# Study guide: a minibinder against glucose-6-phosphate isomerase

The target is bacterial glucose-6-phosphate isomerase.

Target sequence: MITVTARKLNEMKKVLMDETVFGPSEIYFVVKNPPQNITILLPNLLGKEFNKTYGHYHKPHYPEKYTLLYGKGAVLMQRLKNENDYFGDISKIKFVKLKLNKEFLIPKGFGHSLVNLGDVPLITKDDWNDKNASHLYEPITTKRGMGYYVVKGENGETEFVENCNYNNLPKLIW

Starting binder sequence: MNDDAMEALAFYLILFINTDDPDKKEKIKQKMEKLESKLDIDADDGSGTIDINEFVDEFQKAVRR

Computed backbone of the complex, before any changes:
Amino acid sequence: MITVTARKLNEMKKVLMDETVFGPSEIYFVVKNPPQNITILLPNLLGKEFNKTYGHYHKPHYPEKYTLLYGKGAVLMQRLKNENDYFGDISKIKFVKLKLNKEFLIPKGFGHSLVNLGDVPLITKDDWNDKNASHLYEPITTKRGMGYYVVKGENGETEFVENCNYNNLPKLIW
Amino acid sequence: MNDDAMEALAFYLILFINTDDPDKKEKIKQKMEKLESKLDIDADDGSGTIDINEFVDEFQKAVRR
Repeated sequence: MITVTARKLNEMKKVLMDETVFGPSEIYFVVKNPPQNITILLPNLLGKEFNKTYGHYHKPHYPEKYTLLYGKGAVLMQRLKNENDYFGDISKIKFVKLKLNKEFLIPKGFGHSLVNLGDVPLITKDDWNDKNASHLYEPITTKRGMGYYVVKGENGETEFVENCNYNNLPKLIW
Repeated sequence: MNDDAMEALAFYLILFINTDDPDKKEKIKQKMEKLESKLDIDADDGSGTIDINEFVDEFQKAVRR
């Protein structure tokens, strides 16, 4: 059964760098037909921050494959220091640009968020299946996002702002 | 079969974005809407879920011409 979900901007404010931003009422859509899902992530900025998905871990920990179909985007992903402590410190955080029509494996244990770096809708497919794992959002909500916010710099470059709700953040690998 | 529909949807979304002609955009929209009928999609009135026709309308509004 194919279903579509729409992420409202108001729902996203809990994980944005600047919760007061204006934008479209819905900022991304997911067309779900596990194990084949399509995400459409709009190109709007959220203040200085690039548009992004909410961010989540898999529970239980389970890998996921993403394939870029259109646009320019990246995966921001982070690994828990203790895999049994979803609310704890981060041991590794990476920002990986996706390549058109190339499969990218998010290893198990990495919470992740998709980021639109371009000026057109970002379209991806992924292989998430609710038979294997559920999405766990609460650790991301509690910390108001991933370990870094991905922002557009003054010259259009990609910059990273530490999320101060995390302790002892490792340096971002990108 | 369901995989074919998801691949077709992705194709039509990309084509819609890259087509400037309003008449062609309308035809592409109609193709996407017909995918719903071929998939026997049950629109559930659960919170946060929208049907594919509603999605196509919201997608069109979200993507500036």

Every structure and every outcome below is a computer model's estimate of the interface; none has been measured in a laboratory.

## The 36–45 loop and the two helices

Variant 1. Predict the outcome of E36P/D40E/E58I on complex formation with the target.

Prediction: Complex formation is predicted to be strongly favoured, and all three mutations carry forward into the new parent. In the starting binder, loop residues E36 and D40 hold no steady target contact, while E58 on helix 3 lies against the target's F29 with its charge close to the target's E26. Now P36 pairs through its backbone with the target's I2, E40 bonds to T3 and forms a salt bridge with K32, and I58 still covers F29. Removing the like charge beside E26 probably helps, but the three mutations arrive together and the pose shifts, so none can be credited alone.

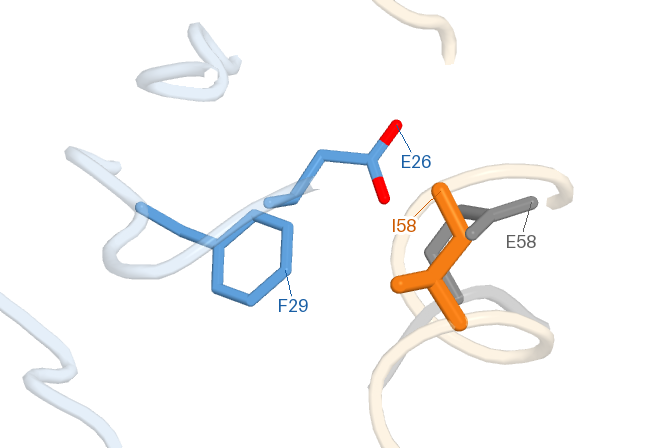
E58I beside target residues E26 and F29, with the old side chain in gray, the new one in orange and the target in blue. Only one of the repeated predictions is pictured each time, with dashes for its possible hydrogen bonds; the discussion ignores those that don't recur across predictions.

Variant 2. What does L13K/D45Q/V63I do to the binder's affinity for the target?

Prediction: Lowers it, by a large margin, so the parent stays. In the parent, L13 on helix 1 covers the target's I40, loop residue D45 bonds through its backbone to R7 and rests on Y137, and V63 on helix 3 touches P121. The model finds no docked arrangement it trusts for the variant, so no new contacts can be read. A charged lysine probably suits the greasy I40 poorly, though the other two mutations may share the blame.

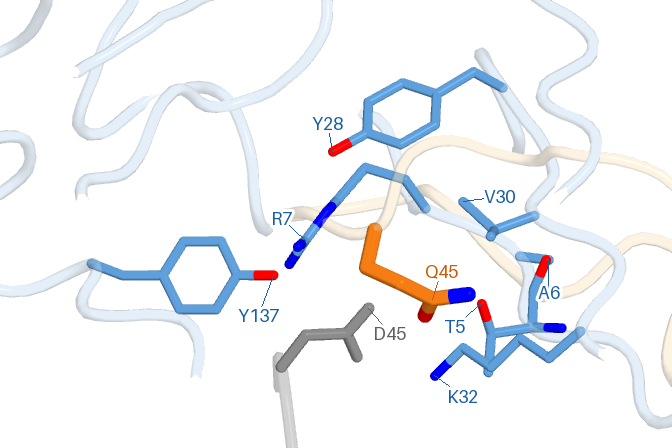
D45Q laid onto the earlier design's pose, with target residues T5, A6, R7, Y28, V30, K32 and Y137.

Variant 3. Report the expected binding outcome of D45N/F55I/A62L relative to the parent.

Prediction: Likely much impaired relative to the parent, which is kept. D45 contacts the target's R7 and Y137; on helix 3, F55 fills the space among V4, F29 and I40, and A62 rests on L42. The model no longer commits to a binding pose. Isoleucine is nonpolar like phenylalanine but lacks its broad aromatic ring, which may matter here; the data cannot separate that from the other two mutations.

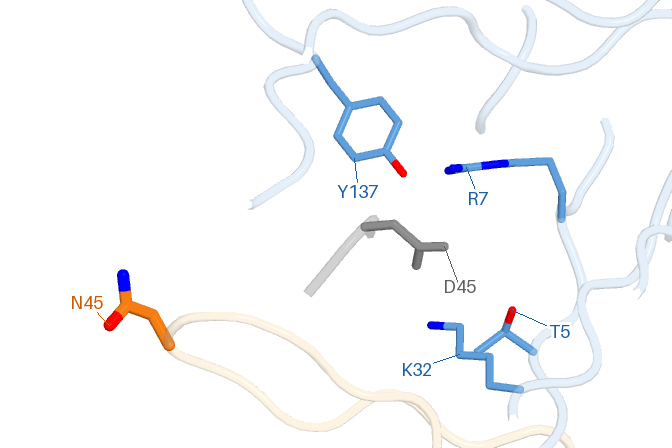
D45N laid onto the earlier design's pose, with target residues T5, R7, K32 and Y137.

## Helix 1 and the 38–50 loop

Variant 4. Does the binder bind the target better with A10I/L13T/K38Q?

Prediction: No, much worse, and the parent stands. Before the change, A10 only grazes the target's I38 and L69, L13 covers I40, and loop residue K38 lies along M1 and T3 while pairing through its backbone with I2. Afterwards the predicted docking is too uncertain to interpret. Threonine is smaller and more polar than leucine, so it likely covers I40 less well, but this is only one of three changes.

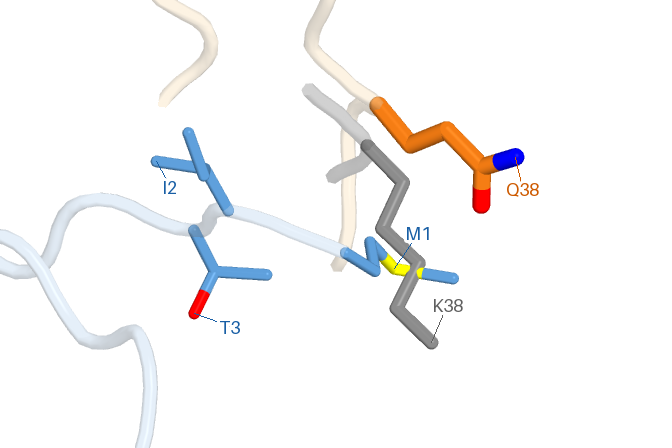
K38Q near target residues M1, I2 and T3.

Variant 5. What's M6G/E40M/G46N likely to do to binding?

Prediction: Likely diminish it greatly; the parent is retained. M6, on helix 1, reaches six target residues: I2, V31, N33, Q36, N37 and I38. G6 merely brushes N33 and I38. M40 loses both the bond to T3 and the salt bridge with K32, and N46 has no steady contact where G46 had a slight one with R7 and E11. E7 gains a salt bridge with the target's K125, evidently not enough to compensate. Losing E40's charge opposite K32 is a plausible cost, but not an isolated one.

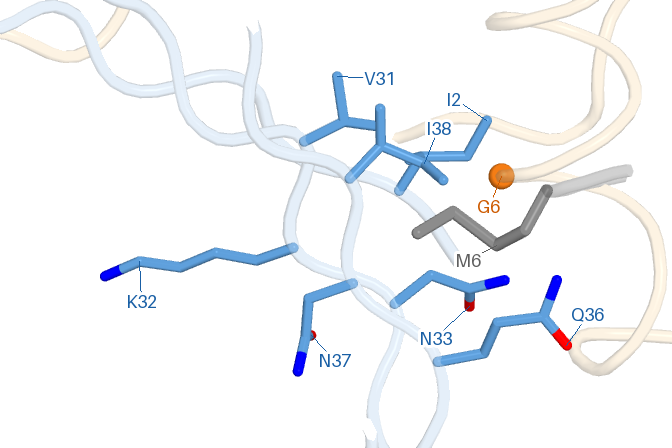
M6G near target residues I2, V31, K32, N33, Q36, N37 and I38.

Variant 6. Predict the outcome of L35I/D45Q/I50W on complex formation with the target.

Prediction: Complex formation is predicted to be strongly disfavoured, so nothing carries forward. In the parent, loop residue I50 pairs through its backbone with the target's V4 and nestles against V4, A6 and F29. W50 still touches A6 and F29, and adds E26, but the V4 pairing is gone. Q45 loses R7 and Y137, keeping only a faint contact with E11, while L35 had little contact to lose. Tryptophan's bulk may disturb the backbone pairing, although the companion mutations leave this open.

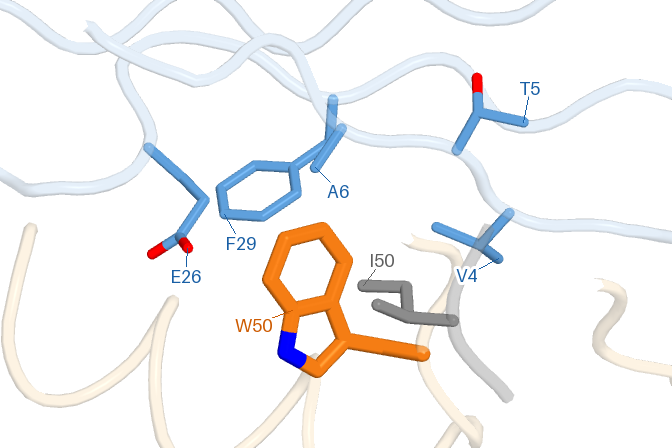
I50W near target residues V4, T5, A6, E26 and F29.

## Around residues 47 and 62

Variant 7. What does S47K do to the binder's affinity for the target?

Prediction: Lowers it sharply, and the parent remains. S47 is a small loop residue resting on the target's R7. With K47, the model cannot place the binder with confidence. Because this mutation is alone, the loss belongs to it; a charged side chain probably fits this spot less well than a small neutral one.

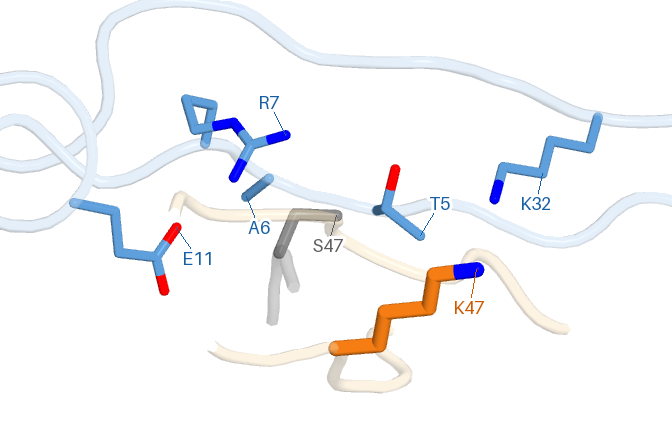
S47K laid onto the earlier design's pose, with target residues T5, A6, R7, E11 and K32.

Variant 8. Report the expected binding outcome of A62G relative to the parent.

Prediction: Likely impaired relative to the parent, which is kept. A62, on helix 3, rests on the target's L42, and G62 scarcely reaches it. Elsewhere, L9 picks up a contact with the target's I38, without making up the difference. Even one methyl group seems useful against L42, and here no other mutation confuses the picture.

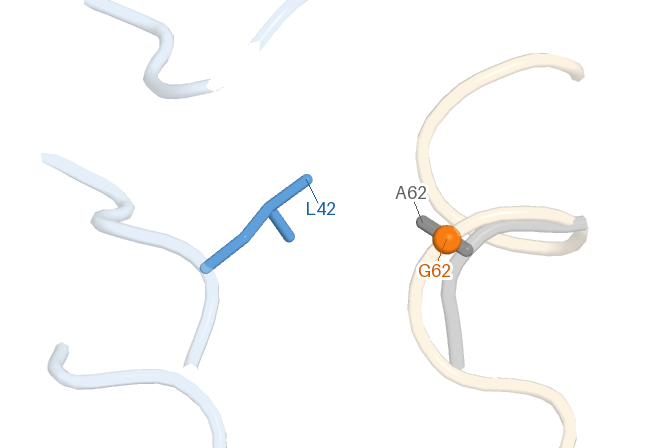
A62G beside target residue L42.

Variant 9. Does the binder bind the target better with L9A/L13I/S47A?

Prediction: No, far worse, so the parent is unchanged. On helix 1, L9 covers the target's V31 and L13 covers I40; in the loop, S47 rests on R7. The variant yields no dependable pose. Alanine at position 9 offers V31 less nonpolar surface, a likely cost, but the three changes cannot be told apart.

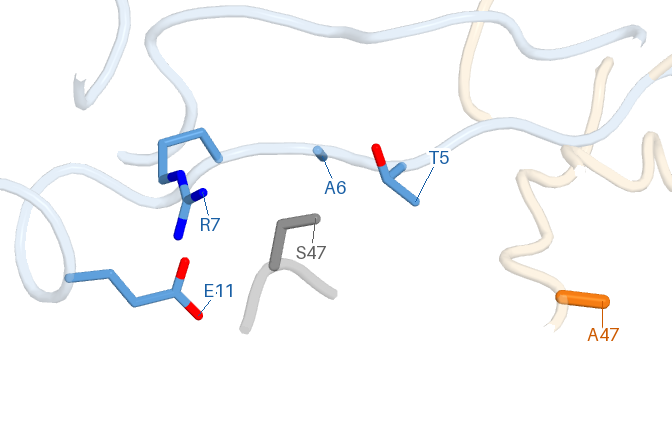
S47A laid onto the earlier design's pose, with target residues T5, A6, R7 and E11.

Variant 10. What's A10K/D45S/F59H likely to do to binding?

Prediction: Likely diminish it greatly, leaving the parent in place. A10 lies lightly near the target's I38 and L69, D45 contacts R7 and Y137, and F59 on helix 3 covers I40. Once mutated, the binder has no clear predicted position on the target. Lysine and histidine both bring polarity to nonpolar surroundings, which probably hurts, though D45S may contribute as well.

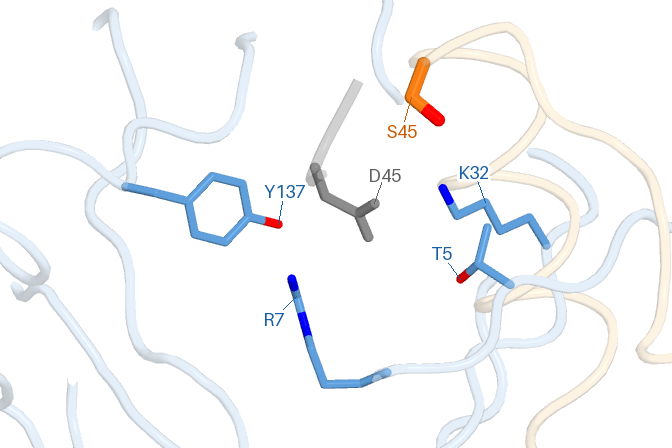
D45S laid onto the earlier design's pose, with target residues T5, R7, K32 and Y137.

## The N-terminus, the loop and residue 55

Variant 11. Predict the outcome of A10F/D45N/F55H on complex formation with the target.

Prediction: Complex formation is predicted to be strongly disfavoured, and the parent persists. A10 has only light contact with the target's I38 and L69, D45 bonds through its backbone to R7, and F55 sits among V4, F29 and I40. The modelled complex becomes unreliable. Histidine is more polar than phenylalanine and probably suits that nonpolar pocket less, but the other mutations prevent a firm assignment.

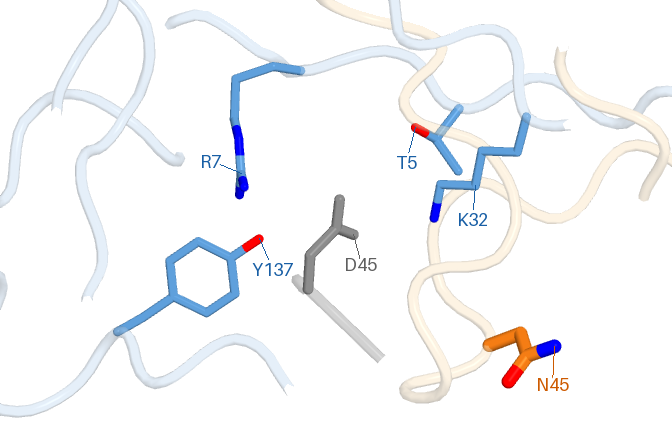
D45N laid onto the earlier design's pose, with target residues T5, R7, K32 and Y137.

Variant 12. What does N2S do to the binder's affinity for the target?

Prediction: Nothing meaningful; affinity holds steady, and the parent is kept. N2, near the binder's start, bonds through its backbone to the target's N33 and rests against it. S2 has no steady contact at all. Since losing these contacts costs nothing visible, they appear dispensable.

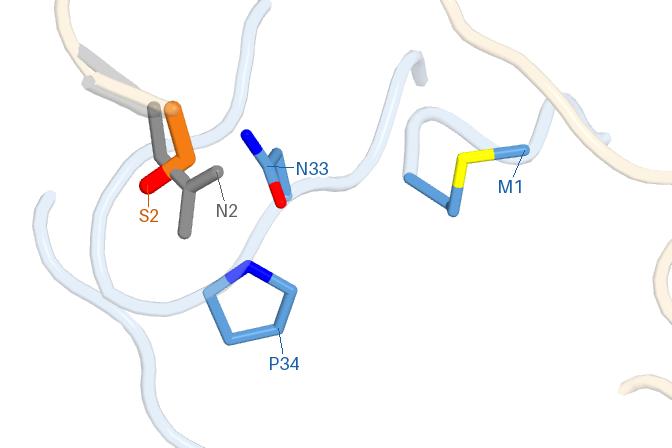
N2S near target residues M1, N33 and P34.

Variant 13. Report the expected binding outcome of S47D relative to the parent.

Prediction: Likely much impaired relative to the parent, which is retained. S47 rests on the target's R7, whereas D47 keeps no steady contact. The pose shifts, P36 loses its backbone pairing with the target's I2, and L39 gains a contact there. A negative charge might be expected to welcome R7, yet it fares as badly as lysine did, so a charge of either sign seems unsuited to this position.

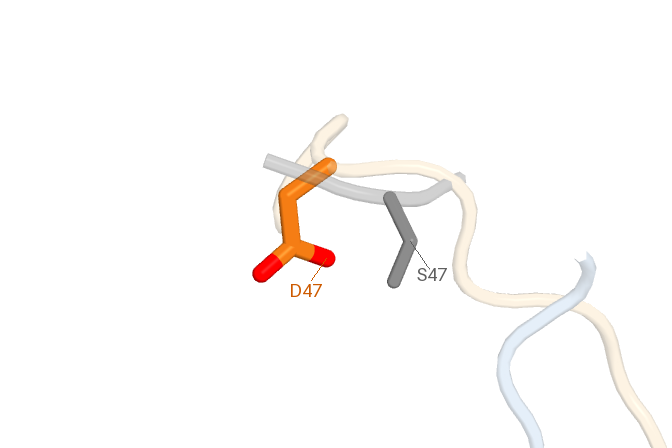
S47D, with the old binder laid onto the new pose; no target residue is close enough to be drawn.

Variant 14. Does the binder bind the target better with L39K/A43V/F55Y?

Prediction: No, far worse, and the parent stays. L39 has no steady target contact, A43 only skims the target's T5, and F55 packs among V4, F29 and I40. No trustworthy docking emerges. Tyrosine keeps the ring but adds a polar hydroxyl, which may be unwelcome among nonpolar neighbours; L39K and A43V remain possible causes too.

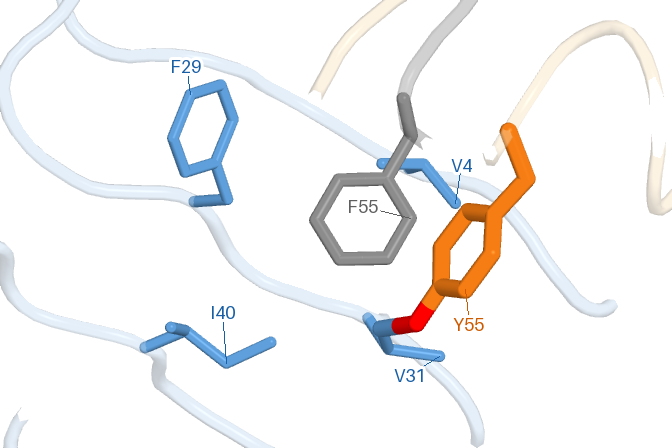
F55Y near target residues V4, F29, V31 and I40.

## Residue 6, residues 47–48 and residue 55

Variant 15. What's M6D likely to do to binding?

Prediction: Likely enhance it, and D6 joins the new parent. M6 touches the target's I2, V31, N33, Q36, N37 and I38. D6 touches fewer residues but bonds to N33 and Q36. Nearby, D3 gains a backbone bond to N33, and E7 bonds to Q36 and forms a salt bridge with K125. A polar side chain probably suits N33 and Q36 better than methionine does.

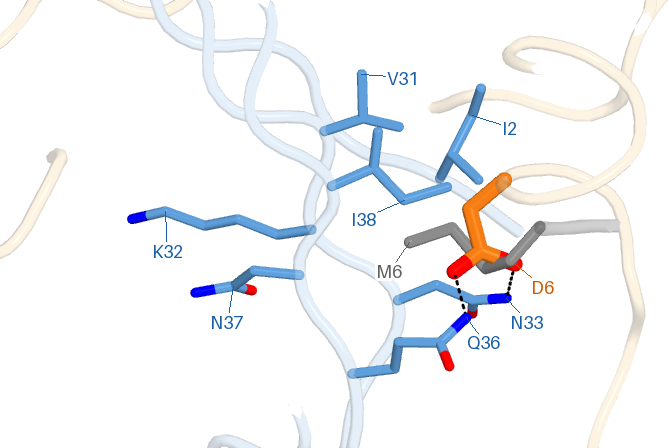
M6D near target residues I2, V31, K32, N33, Q36, N37 and I38.

Variant 16. Predict the outcome of L15Q/S47G/G48T on complex formation with the target.

Prediction: Complex formation is predicted to be favoured, and all three mutations enter the new parent. Position 15, on helix 1, has no steady target contact before or after. S47 bonds to the target's T5 and rests on R7; G47 makes only light contacts. T48 keeps the backbone pairing with A6 that G48 had and adds contact with K8. Next door, D45 gains bonds to T5 and Y137, and G46 bonds through its backbone to R7. A small, neutral residue at 47 may let the loop sit closer, but the credit is shared.

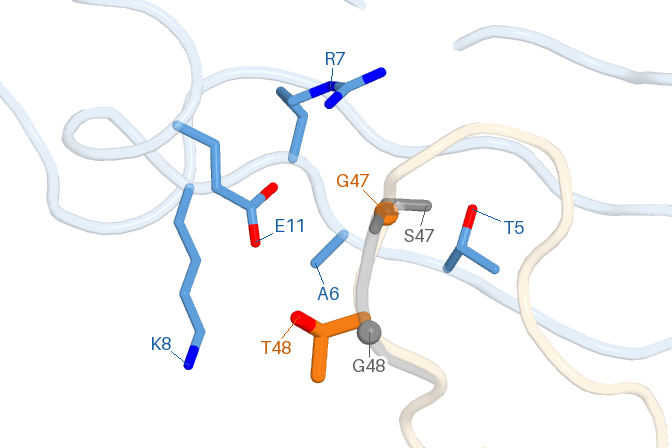
G48T and S47G near target residues T5, A6, R7, K8 and E11.

Variant 17. Does the binder bind the target better with F55H?

Prediction: No, far worse, so the parent is unchanged. F55 still sits among the target's V4, F29 and I40, and with H55 the model loses confidence in any pose. This time the mutation is alone, so the loss is its own. The smaller, more polar ring probably fills this nonpolar site poorly.

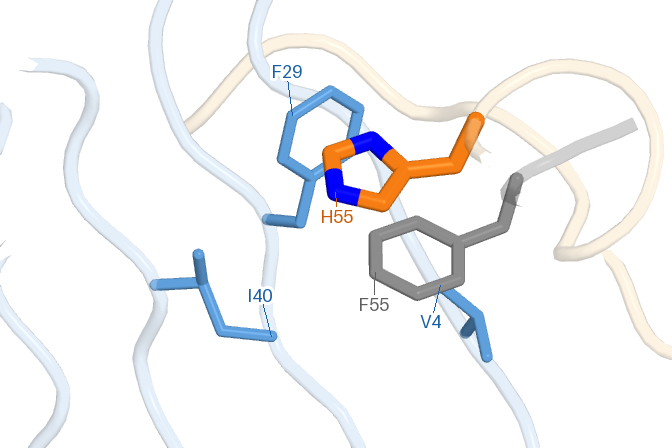
F55H laid onto the earlier design's pose, with target residues V4, F29 and I40.

## The best design and what this target wants

The best design overall is the L15Q/S47G/G48T variant, which also carries E36P, D40E, E58I and M6D. It is predicted to be far better than the starting binder.

Final binder sequence: MNDDADEALAFYLIQFINTDDPDKKEKIKQKMEKLPSKLEIDADDGGTTIDINEFVDIFQKAVRR

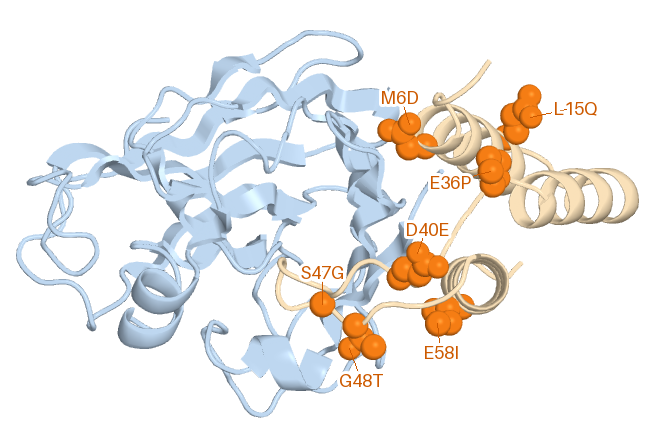
The whole final complex, target in pale blue and binder in pale orange, with the side chains that differ from the start as orange spheres.

The predictions favor a nonpolar core across both helices. L9 and L13 face the target's V31 and I40, while F55, I58 and F59 cover V4, F29 and I40. F55 has the clearest support, since histidine alone is predicted to ruin binding there. Every change tried at L13 also fares badly, though always in company. A62 should keep at least its methyl group against L42.

At the start of helix 1, the predictions favor polar and acidic side chains: D6 for N33 and Q36, and E7 for Q36 and K125. In the loop, P36, T48 and I50 pair through their backbones with the target's I2, A6 and V4, so bulky changes such as I50W are a risk. D45 sits near R7, K32 and Y137, and each replacement tried there accompanies a large predicted loss, never in isolation. Position 47 is best kept small and neutral; lysine and aspartate both fail there alone. Finally, avoid placing a negative charge beside the target's E26, a sensible caution although E58I was never tested by itself.